# What a bacterial cupin surface asks of an antibody

The target is a cupin domain-containing protein from bacteria, and the binder is an antibody Fv, a heavy-chain variable domain paired with a light-chain one.

Target sequence: MTEHSADEYTTLDGSRVLELIRPEREGSRNLSLARAVIDAGRSTIRHRHRASEEVYYVLAGEGALEIGGAIEPVAPGDARLIPPGVEHRVTAIGAQPLVILCACSPPYRHDDTELTEPVRT

Starting binder sequence: VH: QVQLQESGPGLVKPSETLSLTCTVSGGSSGIYRWSWIRQPPGKGLEWIGYIFNGENTKYNPSLKSRVTISVDTAKNQFSLNLNSVTAADTAVYYCARKSYSLLYERVDYYGIEVWGQGTPVTVSS VL: DIVMTQSPLSLPVTPGEPASMSCRSSQSLLSSAGKNWLDWYLQKPGQSPQLLIYLATNLASGVSDRFSGSGSGTNFTLKISRVEAEDVGVYYCMQSFQNSYTFGPGTKVDIK

A model of the two together, with the target as the first chain:
């Protein structure tokens, strides 16, 4: 993992993402794993995945997770399942960033992802 | 509409544990940090700690080794335990709630908007 | 730990006149998202503290617009445009940039 962790990128939803496990590099068959950092006081862009279910696991920080119209607090050690087709958005609460692991099964794909609010700067 | 009320003994002996409870009435669902704050006689405010999402706690580093904050959701209460008290722990103790507003494309953070009335605690032999 | 200081510690005022007080932090309270994590509270005699200003500049609900907050980073100011007798009390700033919050020592406002 360490020698493959060099690339972090900013997503369309504004979070910074480091891909950790993906089919084309680490050879996973049925899942992908990434670490996302949401800067303090910011939110991801609301979106959904058509085919993939997603798990968020909180590594650090405190957050508010919108899933299908409900809003729930999340804190380190929490895990949340996001079913396929369900709109979701996560917000970093307070002055510290929110750091999450994001697992997708089937593996994450851009063409499986639909933004459900306008992109903002 | 939301109200917070502290309860517990007003007198605690040195070396014992101070135990206070905050009862929450009214209010609505939301994202909250539930805090304890104290004020020694004639002195300023000192934040003790908060609890978030039932189990995630943060404590004032100067008190961290002696303090525990916990939640009893069935009773709509959160509590403070402060171990091994001394006269320096004599203060008025407040419970308080810090809230967030989540609107469309922004987060708004309202500070500590709701405070209890405060309960005086004296540590004395 | 972030150290908070306030000046002056005692501020005598005359009703009808403006008043101003400052708060300084040992570290910047400005987050990468452009928010200053600094609140102002008023504790009137015999009462619990009440929120006046959050995030340095935002007036809390139900608070008179005679109060205003300004500043960024490490220096913050609270102003009262026209002091009233009910403004007497101790004004505290508080940083919430860290999850371990810190209050300043307070500015005591009294009528001359």
């Amino acid at each position: 993992m360490t020698e493959h962790s060099a690339d972090e990128y900013t997503t369309l939803d504004g979070s910074r993402v480091l891909e950790l496990i993906r089919p084309e590099r680490e050879g996973s068959r049925n899942l992908s794993l990434a670490r996302a950092v949401i800067d303090a006081g910011r939110s991801t862009i609301r979106h959904r995945h058509r085919a993939s279910e997603e798990v968020y696991y909180v590594l650090a920080g405190e957050g508010a997770l919108e899933i299908g119209g409900a809003i729930e607090p999340v804190a380190p050690g929490d895990a949340r399942l996001i079913p396929p087709g369900v709109e979701h958005r996560v917000t970093a609460i307070g002055a510290q960033p929110l750091v999450i692991l994001c697992a997708c099964s089937p593996p994450y794909r851009h063409d499986d992802t639909e933004l459900t609010e306008p992109v903002r700067t | 509409q939301v109200q917070l009320q502290e309860s517990g003994p007003g007198l605690v002996k040195p070396s014992e544990t101070l135990s206070l409870t905050c009862t929450v009435s009214g209010g609505s669902s939301g994202i909250y940090r539930w805090s304890w704050i104290r004020q020694p006689p004639g002195k300023g405010l000192e934040w003790i700690g908060y609890i978030f999402n039932g189990e995630n706690t943060k404590y004032n580093p100067s008190l961290k080794s002696r303090v525990t904050i916990s939640v009893d959701t069935a009773k709509n209460q959160f509590s403070l335990n402060l171990n091994s008290v001394t006269a320096a722990d004599t203060a008025v103790y407040y419970c308080a709630r810090k809230s967030y507003s989540l609107l469309y494309e922004r987060v708004d953070y309202y500070g500590i908007e709701v405070w209890g009335q405060g309960t005086p605690v004296t540590v004395s032999s | 730990d972030i150290v908070m200081t306030q000046s002056p510690l005692s501020l005598p005022v005359t009703p009808g006149e403006p008043a101003s007080m400052s708060c300084r932090s040992s570290q910047s309270l400005l987050s990468s998202a452009g928010k200053n994590w600094l609140d102002w509270y008023l504790q009137k005699p015999g009462q619990s503290p009440q929120l006046l200003i959050y995030l340095a500049t935002n007036l809390a609900s139900g608070v008179s617009d005679r109060f205003s907050g300004s500043g960024s980073g490490t220096n913050f100011t609270l102003k009262i445009s026209r002091v009233e007798a009910e403004d007497v009390g101790v004004y505290y700033c508080m940083q919430s940039f860290q999850n371990s919050y810190t209050f300043g020592p307070g500015t005591k406002v009294d009528i001359k």

Residues are numbered sequentially along each chain shown. Every structure here is a computed model, and every shift in binding is a forecast, not a laboratory measurement.

The site combines strands and loops of the target. Glu62, Ala75 and Asp78 lie toward one side, Ile71, Pro73 and Thr91 offer nonpolar surface, and the loop from Ile93 to Gln96 forms another contact area. Arg89 and Arg120 add positive charge, while Glu117 adds negative charge.

In the starting model, heavy-chain Arg33 pairs with target Glu62, which also receives hydrogen bonds from heavy-chain Tyr50 and Asn56. Heavy-chain Phe52 packs against Glu62 and Pro73. Heavy-chain Tyr100 rests on Ile93 and Gly94, and light-chain Trp37 and Phe97 cover Ala95. Which of these side chains can change?

## 1. Heavy-chain R33N + light-chain A33W

Problem: One swap shortens a charged residue in CDR-H1; the other enlarges a small residue in CDR-L1. What does this double mutant do to the parent sequence?

Solution: The mutant is predicted to be strongly deleterious, so the parent sequence stays. Heavy-chain Arg33 had a salt bridge with target Glu62, and light-chain Ala33 packed on target Arg42. The mutant's model is too uncertain to show what replaces them. Asparagine carries no charge to pair with Glu62, a likely part of the problem, but the two swaps cannot be separated.

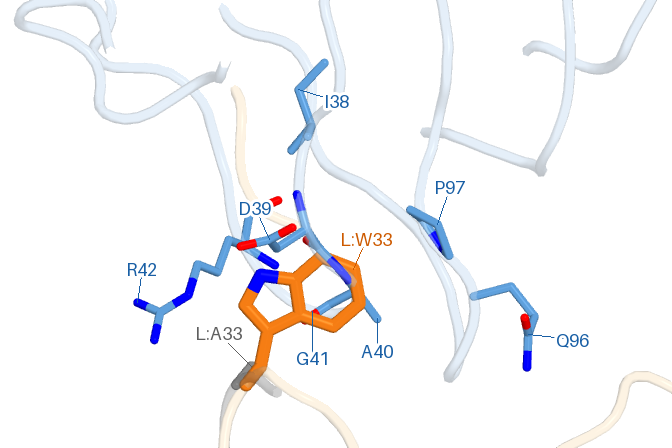
Close-up of light-chain A33W laid onto the earlier design's pose, with the old side chain gray, the new one orange and target residues Ala40, Gly41, Arg42 and Gln96 among those in blue. These views use one predicted model apiece and draw its polar contacts as dashes; a bond that most other predictions lack is treated as absent in the text.

## 2. Heavy-chain Y104E

Problem: A single swap in CDR-H3 trades an aromatic ring for a negative charge. Does this part of the target welcome it?

Solution: Y104E is predicted to be beneficial, and it enters the parent sequence. Tyr104 made only slight contact with target Arg46, Arg89 and Glu117, and Glu104 shows no lasting contact in this model. The contacts therefore explain little. A negative charge near two arginines may help at longer range, though Glu117 is also close.

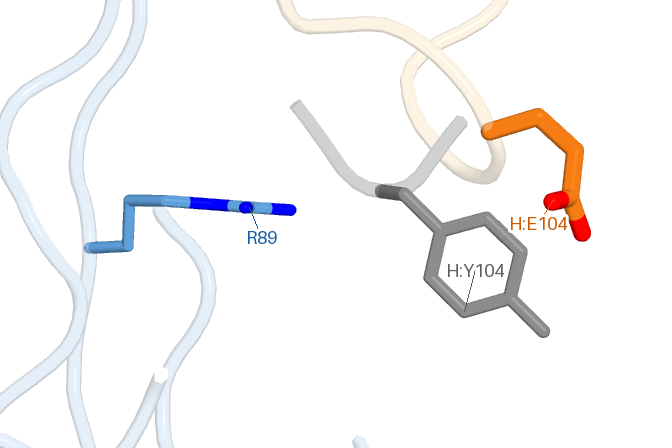
Close-up of heavy-chain Y104E with target residue Arg89.

## 3. Heavy-chain Y50F + F52V

Problem: Both swaps fall in CDR-H2. One removes only a hydroxyl; the other replaces an aromatic ring with a small nonpolar side chain. Can the loop absorb both?

Solution: Affinity is expected to be greatly reduced, and the parent sequence is unchanged. Tyr50 hydrogen-bonded to target Glu62 and packed on it, while Phe52 covered Glu62, Pro73, Ala75 and Ile93. No reliable placement emerges for the new side chains. Phenylalanine cannot make the tyrosine's side-chain hydrogen bond and valine offers less surface, so either loss could contribute.

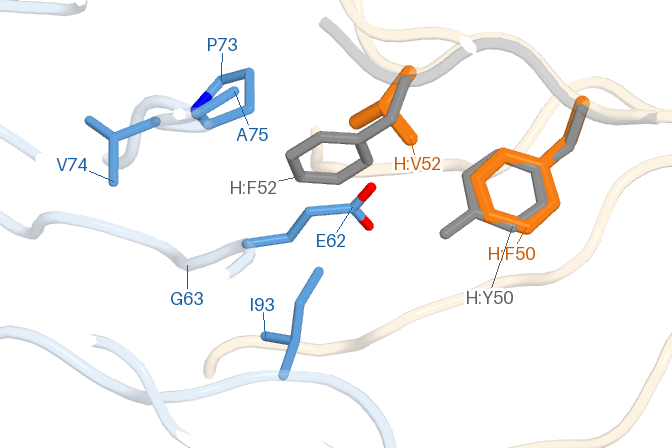
Close-up of heavy-chain Y50F + F52V laid onto the earlier design's pose, with target residues Glu62, Pro73, Ala75 and Ile93 among those drawn.

## 4. Heavy-chain Y50R

Problem: Position 50 in CDR-H2 now receives a positive charge, with nothing else altered. Could an arginine do the tyrosine's job?

Solution: This mutant is predicted to be deleterious, though less severely than the previous one, and it is not kept. Arg50 does form a salt bridge with target Glu62, in place of Tyr50's hydrogen bond and packing. Heavy-chain Arg33 also gains a hydrogen bond to the backbone of Ile93, while heavy-chain Leu102 loses its packing on Thr91. The contacts do not settle why the balance is unfavorable; an added salt bridge is evidently not enough.

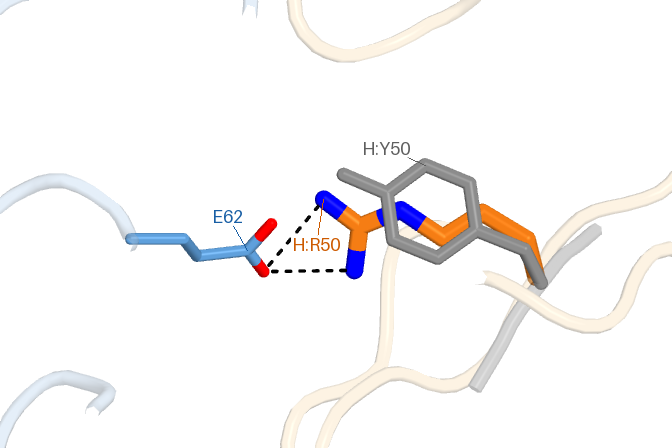
Close-up of heavy-chain Y50R with target residue Glu62.

## 5. Heavy-chain Y100F + light-chain N99T

Problem: A CDR-H3 tyrosine loses its hydroxyl, and a CDR-L3 asparagine becomes threonine. Do these modest swaps matter?

Solution: Together they are predicted to be advantageous, and both join the parent sequence. Tyr100 packed on target Ile93 and Gly94; Phe100 keeps the contact with Ile93. Light-chain Thr99 now packs on Gln96, which Asn99 only grazed. A less polar ring plausibly suits Ile93, but the pair was tested as one, so neither swap earns the credit alone.

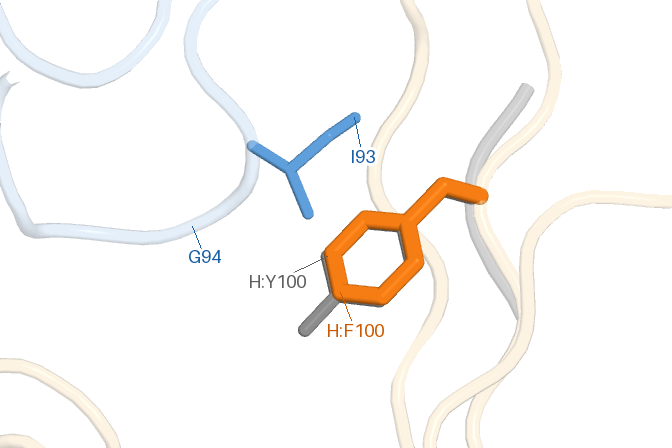
Close-up of heavy-chain Y100F with target residues Ile93 and Gly94.

## 6. Heavy-chain F100L + light-chain F97W

Problem: In CDR-H3 an aromatic ring gives way to a branched nonpolar side chain, while CDR-L3 takes on a larger ring. Is nonpolar character all that counts?

Solution: The mutant is expected to reduce affinity sharply, leaving the parent sequence in place. Leu100 still packs on target Ile93. Light-chain Trp97 packs on Ala95, but the backbone hydrogen bond from position 97 to Gln96 disappears. Elsewhere, heavy-chain Leu102 loses Ala64 and heavy-chain Glu105 loses its salt bridge with Arg120. Tryptophan's bulk may disturb the fit, although F100L could also contribute.

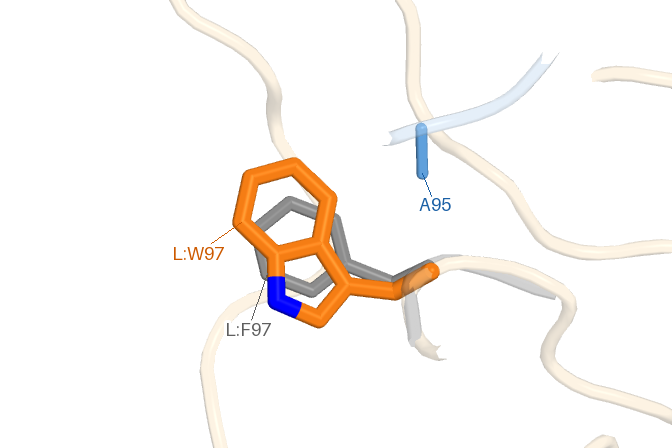
Close-up of light-chain F97W with target residue Ala95.

## 7. Heavy-chain F52E + E105F

Problem: Here an aromatic residue in CDR-H2 becomes acidic, and an acidic residue in CDR-H3 becomes aromatic. Can the two characters trade places?

Solution: The exchange is predicted to be severely damaging and is dropped. Phe52 packed on target Glu62, Pro73 and Ala75; Glu105 held a salt bridge with Arg120 despite the like charge of nearby Glu117. The new side chains cannot be placed with any assurance. Charge offers a likely reason: Glu52 would face acidic Glu62, and Phe105 cannot pair with Arg120.

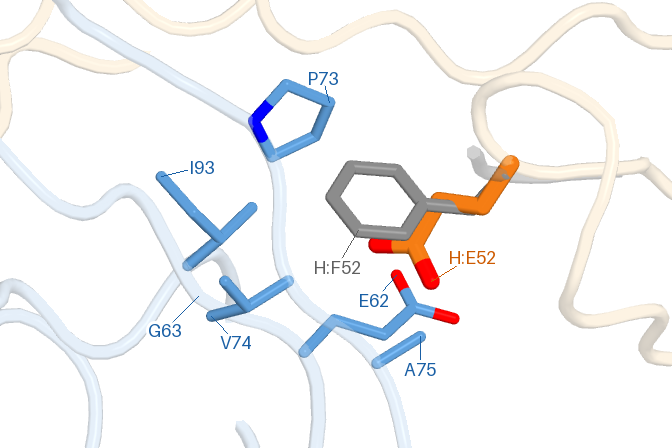
Close-up of heavy-chain F52E laid onto the earlier design's pose, with target residues Glu62, Pro73, Ala75 and Ile93 among those drawn.

## 8. Heavy-chain E104N + Y109R

Problem: Two CDR-H3 swaps remove a negative charge and introduce a positive one. How does the loop respond?

Solution: Affinity is expected to fall, and the parent sequence stands. In the parent model, the backbone at Glu104 hydrogen-bonds to target Arg89; Asn104 merely touches that residue. Tyr109 hydrogen-bonded to the backbone of Ala92 and packed on Ile93 and Gly94, whereas Arg109 holds no lasting contact. Light-chain Trp37 gains packing on Gly41, apparently too little to compensate. Losing the tyrosine ring beside Ile93 is one plausible cause, but the swaps remain entangled.

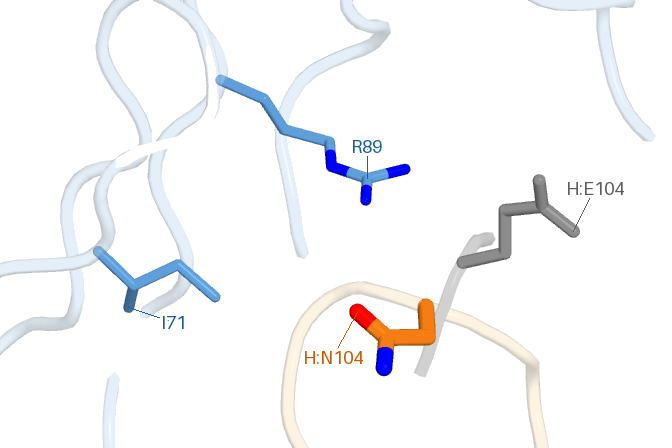
Close-up of heavy-chain E104N with target residues Ile71 and Arg89.

## 9. Heavy-chain F100I + Y109L

Problem: Two aromatic residues in CDR-H3 become aliphatic. Will greasy side chains without rings serve as well?

Solution: They are predicted to be highly deleterious together, so neither is carried forward. Ile100 and Leu109 both pack on target Ile93, yet position 109 loses Gly94 and the hydrogen bond to the backbone of Ala92. Light-chain Ser32 gains a hydrogen bond to Asp39, which does not rescue the mutant. Leucine's inability to hydrogen-bond through its side chain probably hurts, with any share from F100I unresolved.

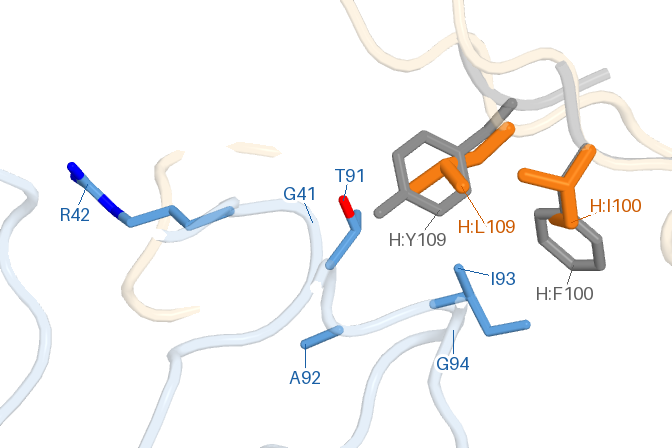
Close-up of heavy-chain F100I + Y109L with target residues Gly41, Ala92, Ile93 and Gly94 among those drawn.

## 10. Light-chain S32D + F97V

Problem: CDR-L1 gains a negative charge while CDR-L3 exchanges a ring for a compact nonpolar side chain. What happens on the light-chain side?

Solution: This mutant is predicted to be beneficial, and both swaps enter the parent sequence. Val97 keeps the backbone hydrogen bond to target Gln96 and packs on Ala95. Ser32 only brushed Asp39, and Asp32 makes no stable contact. A small nonpolar side chain seems well matched to Ala95, but S32D's contribution is not isolated.

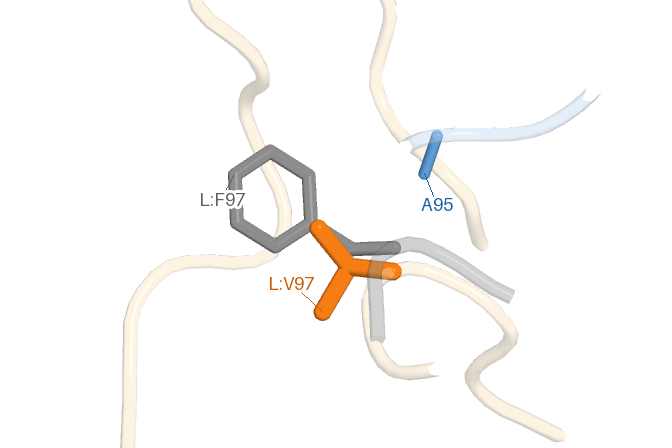
Close-up of light-chain F97V with target residue Ala95.

## 11. Heavy-chain Y50E + F52V

Problem: CDR-H2 is altered at two neighboring contact positions, one becoming acidic and the other smaller. Does the improved parent sequence tolerate this?

Solution: It does not: the mutant is expected to reduce affinity drastically and is set aside. Tyr50's hydrogen bond and packing at target Glu62 are at stake, as is Phe52's cover over Glu62, Pro73, Ala75 and Ile93. The model cannot position the replacements reliably. Glu50 would bring like charge toward Glu62, a probable penalty, while F52V may add its own.

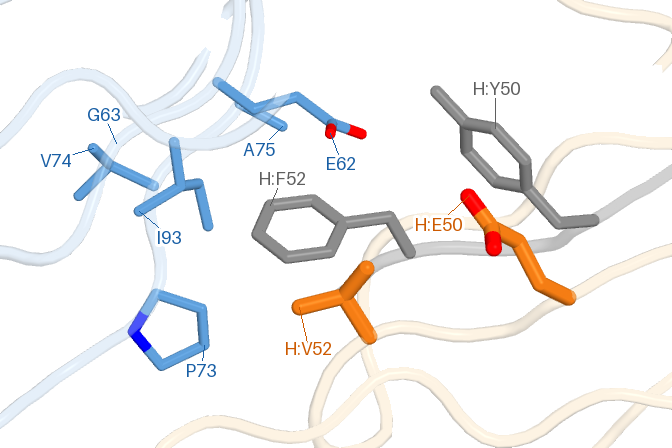
Close-up of heavy-chain Y50E + F52V with target residues Glu62, Pro73, Ala75 and Ile93 among those drawn.

## 12. Heavy-chain Y50V + Y109M

Problem: Two tyrosines, one in CDR-H2 and one in CDR-H3, become nonpolar and non-aromatic. Are their hydroxyls dispensable?

Solution: The pair is predicted to be profoundly damaging, and the parent sequence remains. Tyr50 bonded to target Glu62; Tyr109 bonded to the backbone of Ala92 while packing on Gly41, Ile93 and Gly94. The mutant's own contacts are too uncertain to read. Neither valine nor methionine can replace a tyrosine side-chain hydrogen bond, which may explain part of the loss.

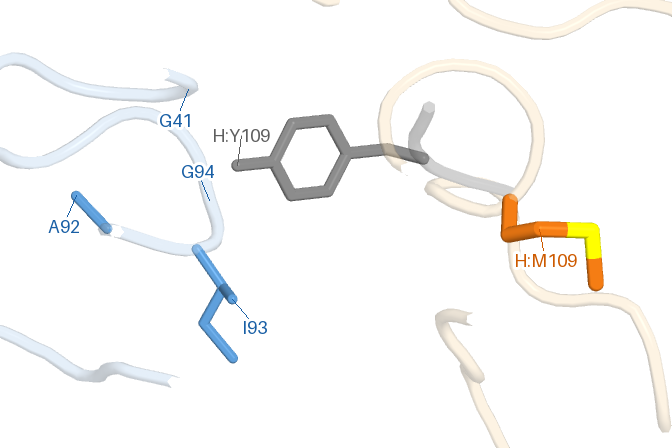
Close-up of heavy-chain Y109M laid onto the earlier design's pose, with target residues Gly41, Ala92, Ile93 and Gly94.

## 13. Heavy-chain N56H + light-chain S31N

Problem: Polar residues replace polar residues in CDR-H2 and CDR-L1. Does the exchange tip the balance?

Solution: It is predicted to be neutral, and the parent sequence is retained. His56 keeps its packing on target Ala75 but exchanges a hydrogen bond to Glu62 for one to Asp78. Light-chain Asn31 gains a hydrogen bond to the backbone of Ala95. Against this, heavy-chain Ile31 loses Ile71 and Ile93, and light-chain Thr99 loses Gln96. Gains and losses may roughly cancel.

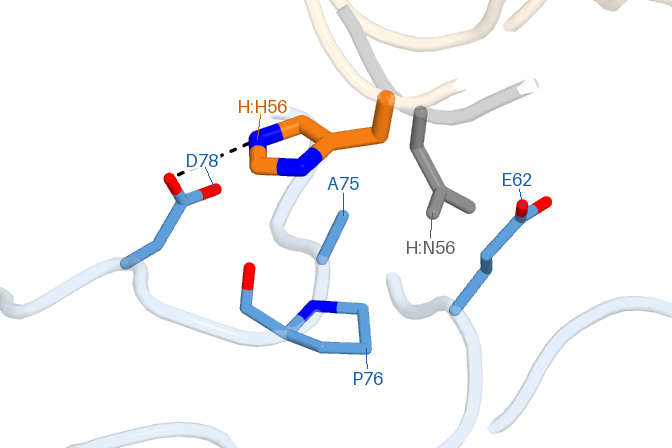
Close-up of heavy-chain N56H with target residues Glu62, Ala75, Pro76 and Asp78.

## 14. Heavy-chain R33L

Problem: The CDR-H1 arginine becomes leucine, and nothing else changes. How much rests on this one side chain?

Solution: A great deal, it seems: R33L alone is expected to reduce affinity severely, and it is rejected. The salt bridge with target Glu62 vanishes, and Leu33 finds no stable partner. Heavy-chain Asn56 also loses its bond to Glu62, Ile31 loses Ile93, and light-chain Thr99 loses Gln96; light-chain Ala33 gains only Ala40. An uncharged side chain likely leaves Glu62 without its needed partner.

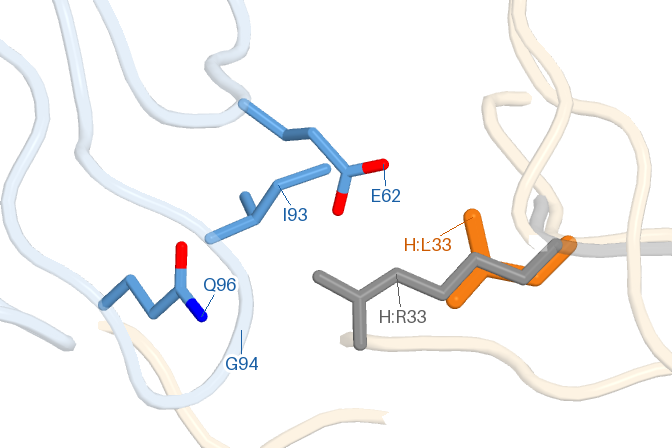
Close-up of heavy-chain R33L with target residues Glu62, Ile93, Gly94 and Gln96.

## 15. Heavy-chain Y50P + Y109N

Problem: One tyrosine becomes proline in CDR-H2, and another becomes asparagine in CDR-H3. Can polarity at 109 offset the lost rings?

Solution: The mutant is predicted to be extremely deleterious, so the parent sequence is kept. At stake are Tyr50's contacts with target Glu62 and Tyr109's with Gly41, Ala92, Ile93 and Gly94. No trustworthy arrangement of the new residues appears. Both swaps remove an aromatic ring, a plausible shared weakness, but their separate effects are unknown.

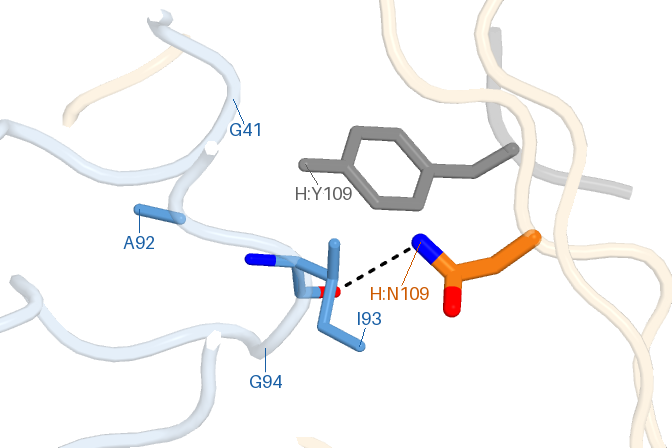
Close-up of heavy-chain Y109N with target residues Gly41, Ala92, Ile93 and Gly94.

## What this target wants from a binder

The final design carries heavy-chain Y100F + Y104E and light-chain S32D + F97V + N99T. Against the starting design, it is predicted to be strongly beneficial.

Final binder sequence: VH: QVQLQESGPGLVKPSETLSLTCTVSGGSSGIYRWSWIRQPPGKGLEWIGYIFNGENTKYNPSLKSRVTISVDTAKNQFSLNLNSVTAADTAVYYCARKSFSLLEERVDYYGIEVWGQGTPVTVSS VL: DIVMTQSPLSLPVTPGEPASMSCRSSQSLLSDAGKNWLDWYLQKPGQSPQLLIYLATNLASGVSDRFSGSGSGTNFTLKISRVEAEDVGVYYCMQSVQTSYTFGPGTKVDIK

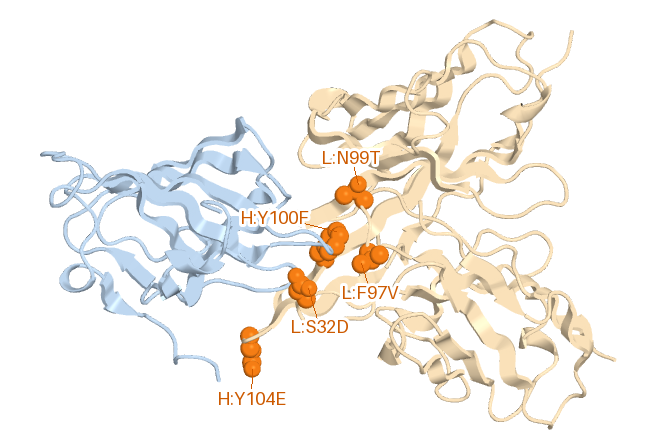
The whole final complex, with the target pale blue, the binder pale orange and the side chains that differ from the start shown as orange spheres.

The predictions favor a positive charge at heavy-chain 33 to pair with target Glu62; the leucine swap shows this most clearly because it stands alone. At heavy-chain 50, they favor tyrosine. Arginine alone is unfavorable there despite its salt bridge, and phenylalanine, glutamate, valine and proline all fail in company with other swaps.

Heavy-chain 52 appears to want a broad aromatic surface over Pro73, Ala75 and Ile93, avoiding valine or an acid, though both were tried only in pairs. Heavy-chain 109 appears to want tyrosine, whose ring packs on Ile93 and whose side chain bonds to the backbone of Ala92. Arginine, leucine, methionine and asparagine all accompany losses, never in isolation.

Phenylalanine looks suitable at heavy-chain 100, where leucine and isoleucine occur only in losing pairs. Glutamate is favored at 104 near Arg89, and keeping it at 105 preserves a possible partner for Arg120. On the light chain, compact valine at 97 suits Ala95 better, it seems, than bulky tryptophan, and threonine at 99 can pack on Gln96. These light-chain lessons stay tentative because every swap there was paired. Heavy-chain 56 and light-chain 31 look more forgiving of polar exchange, at least together.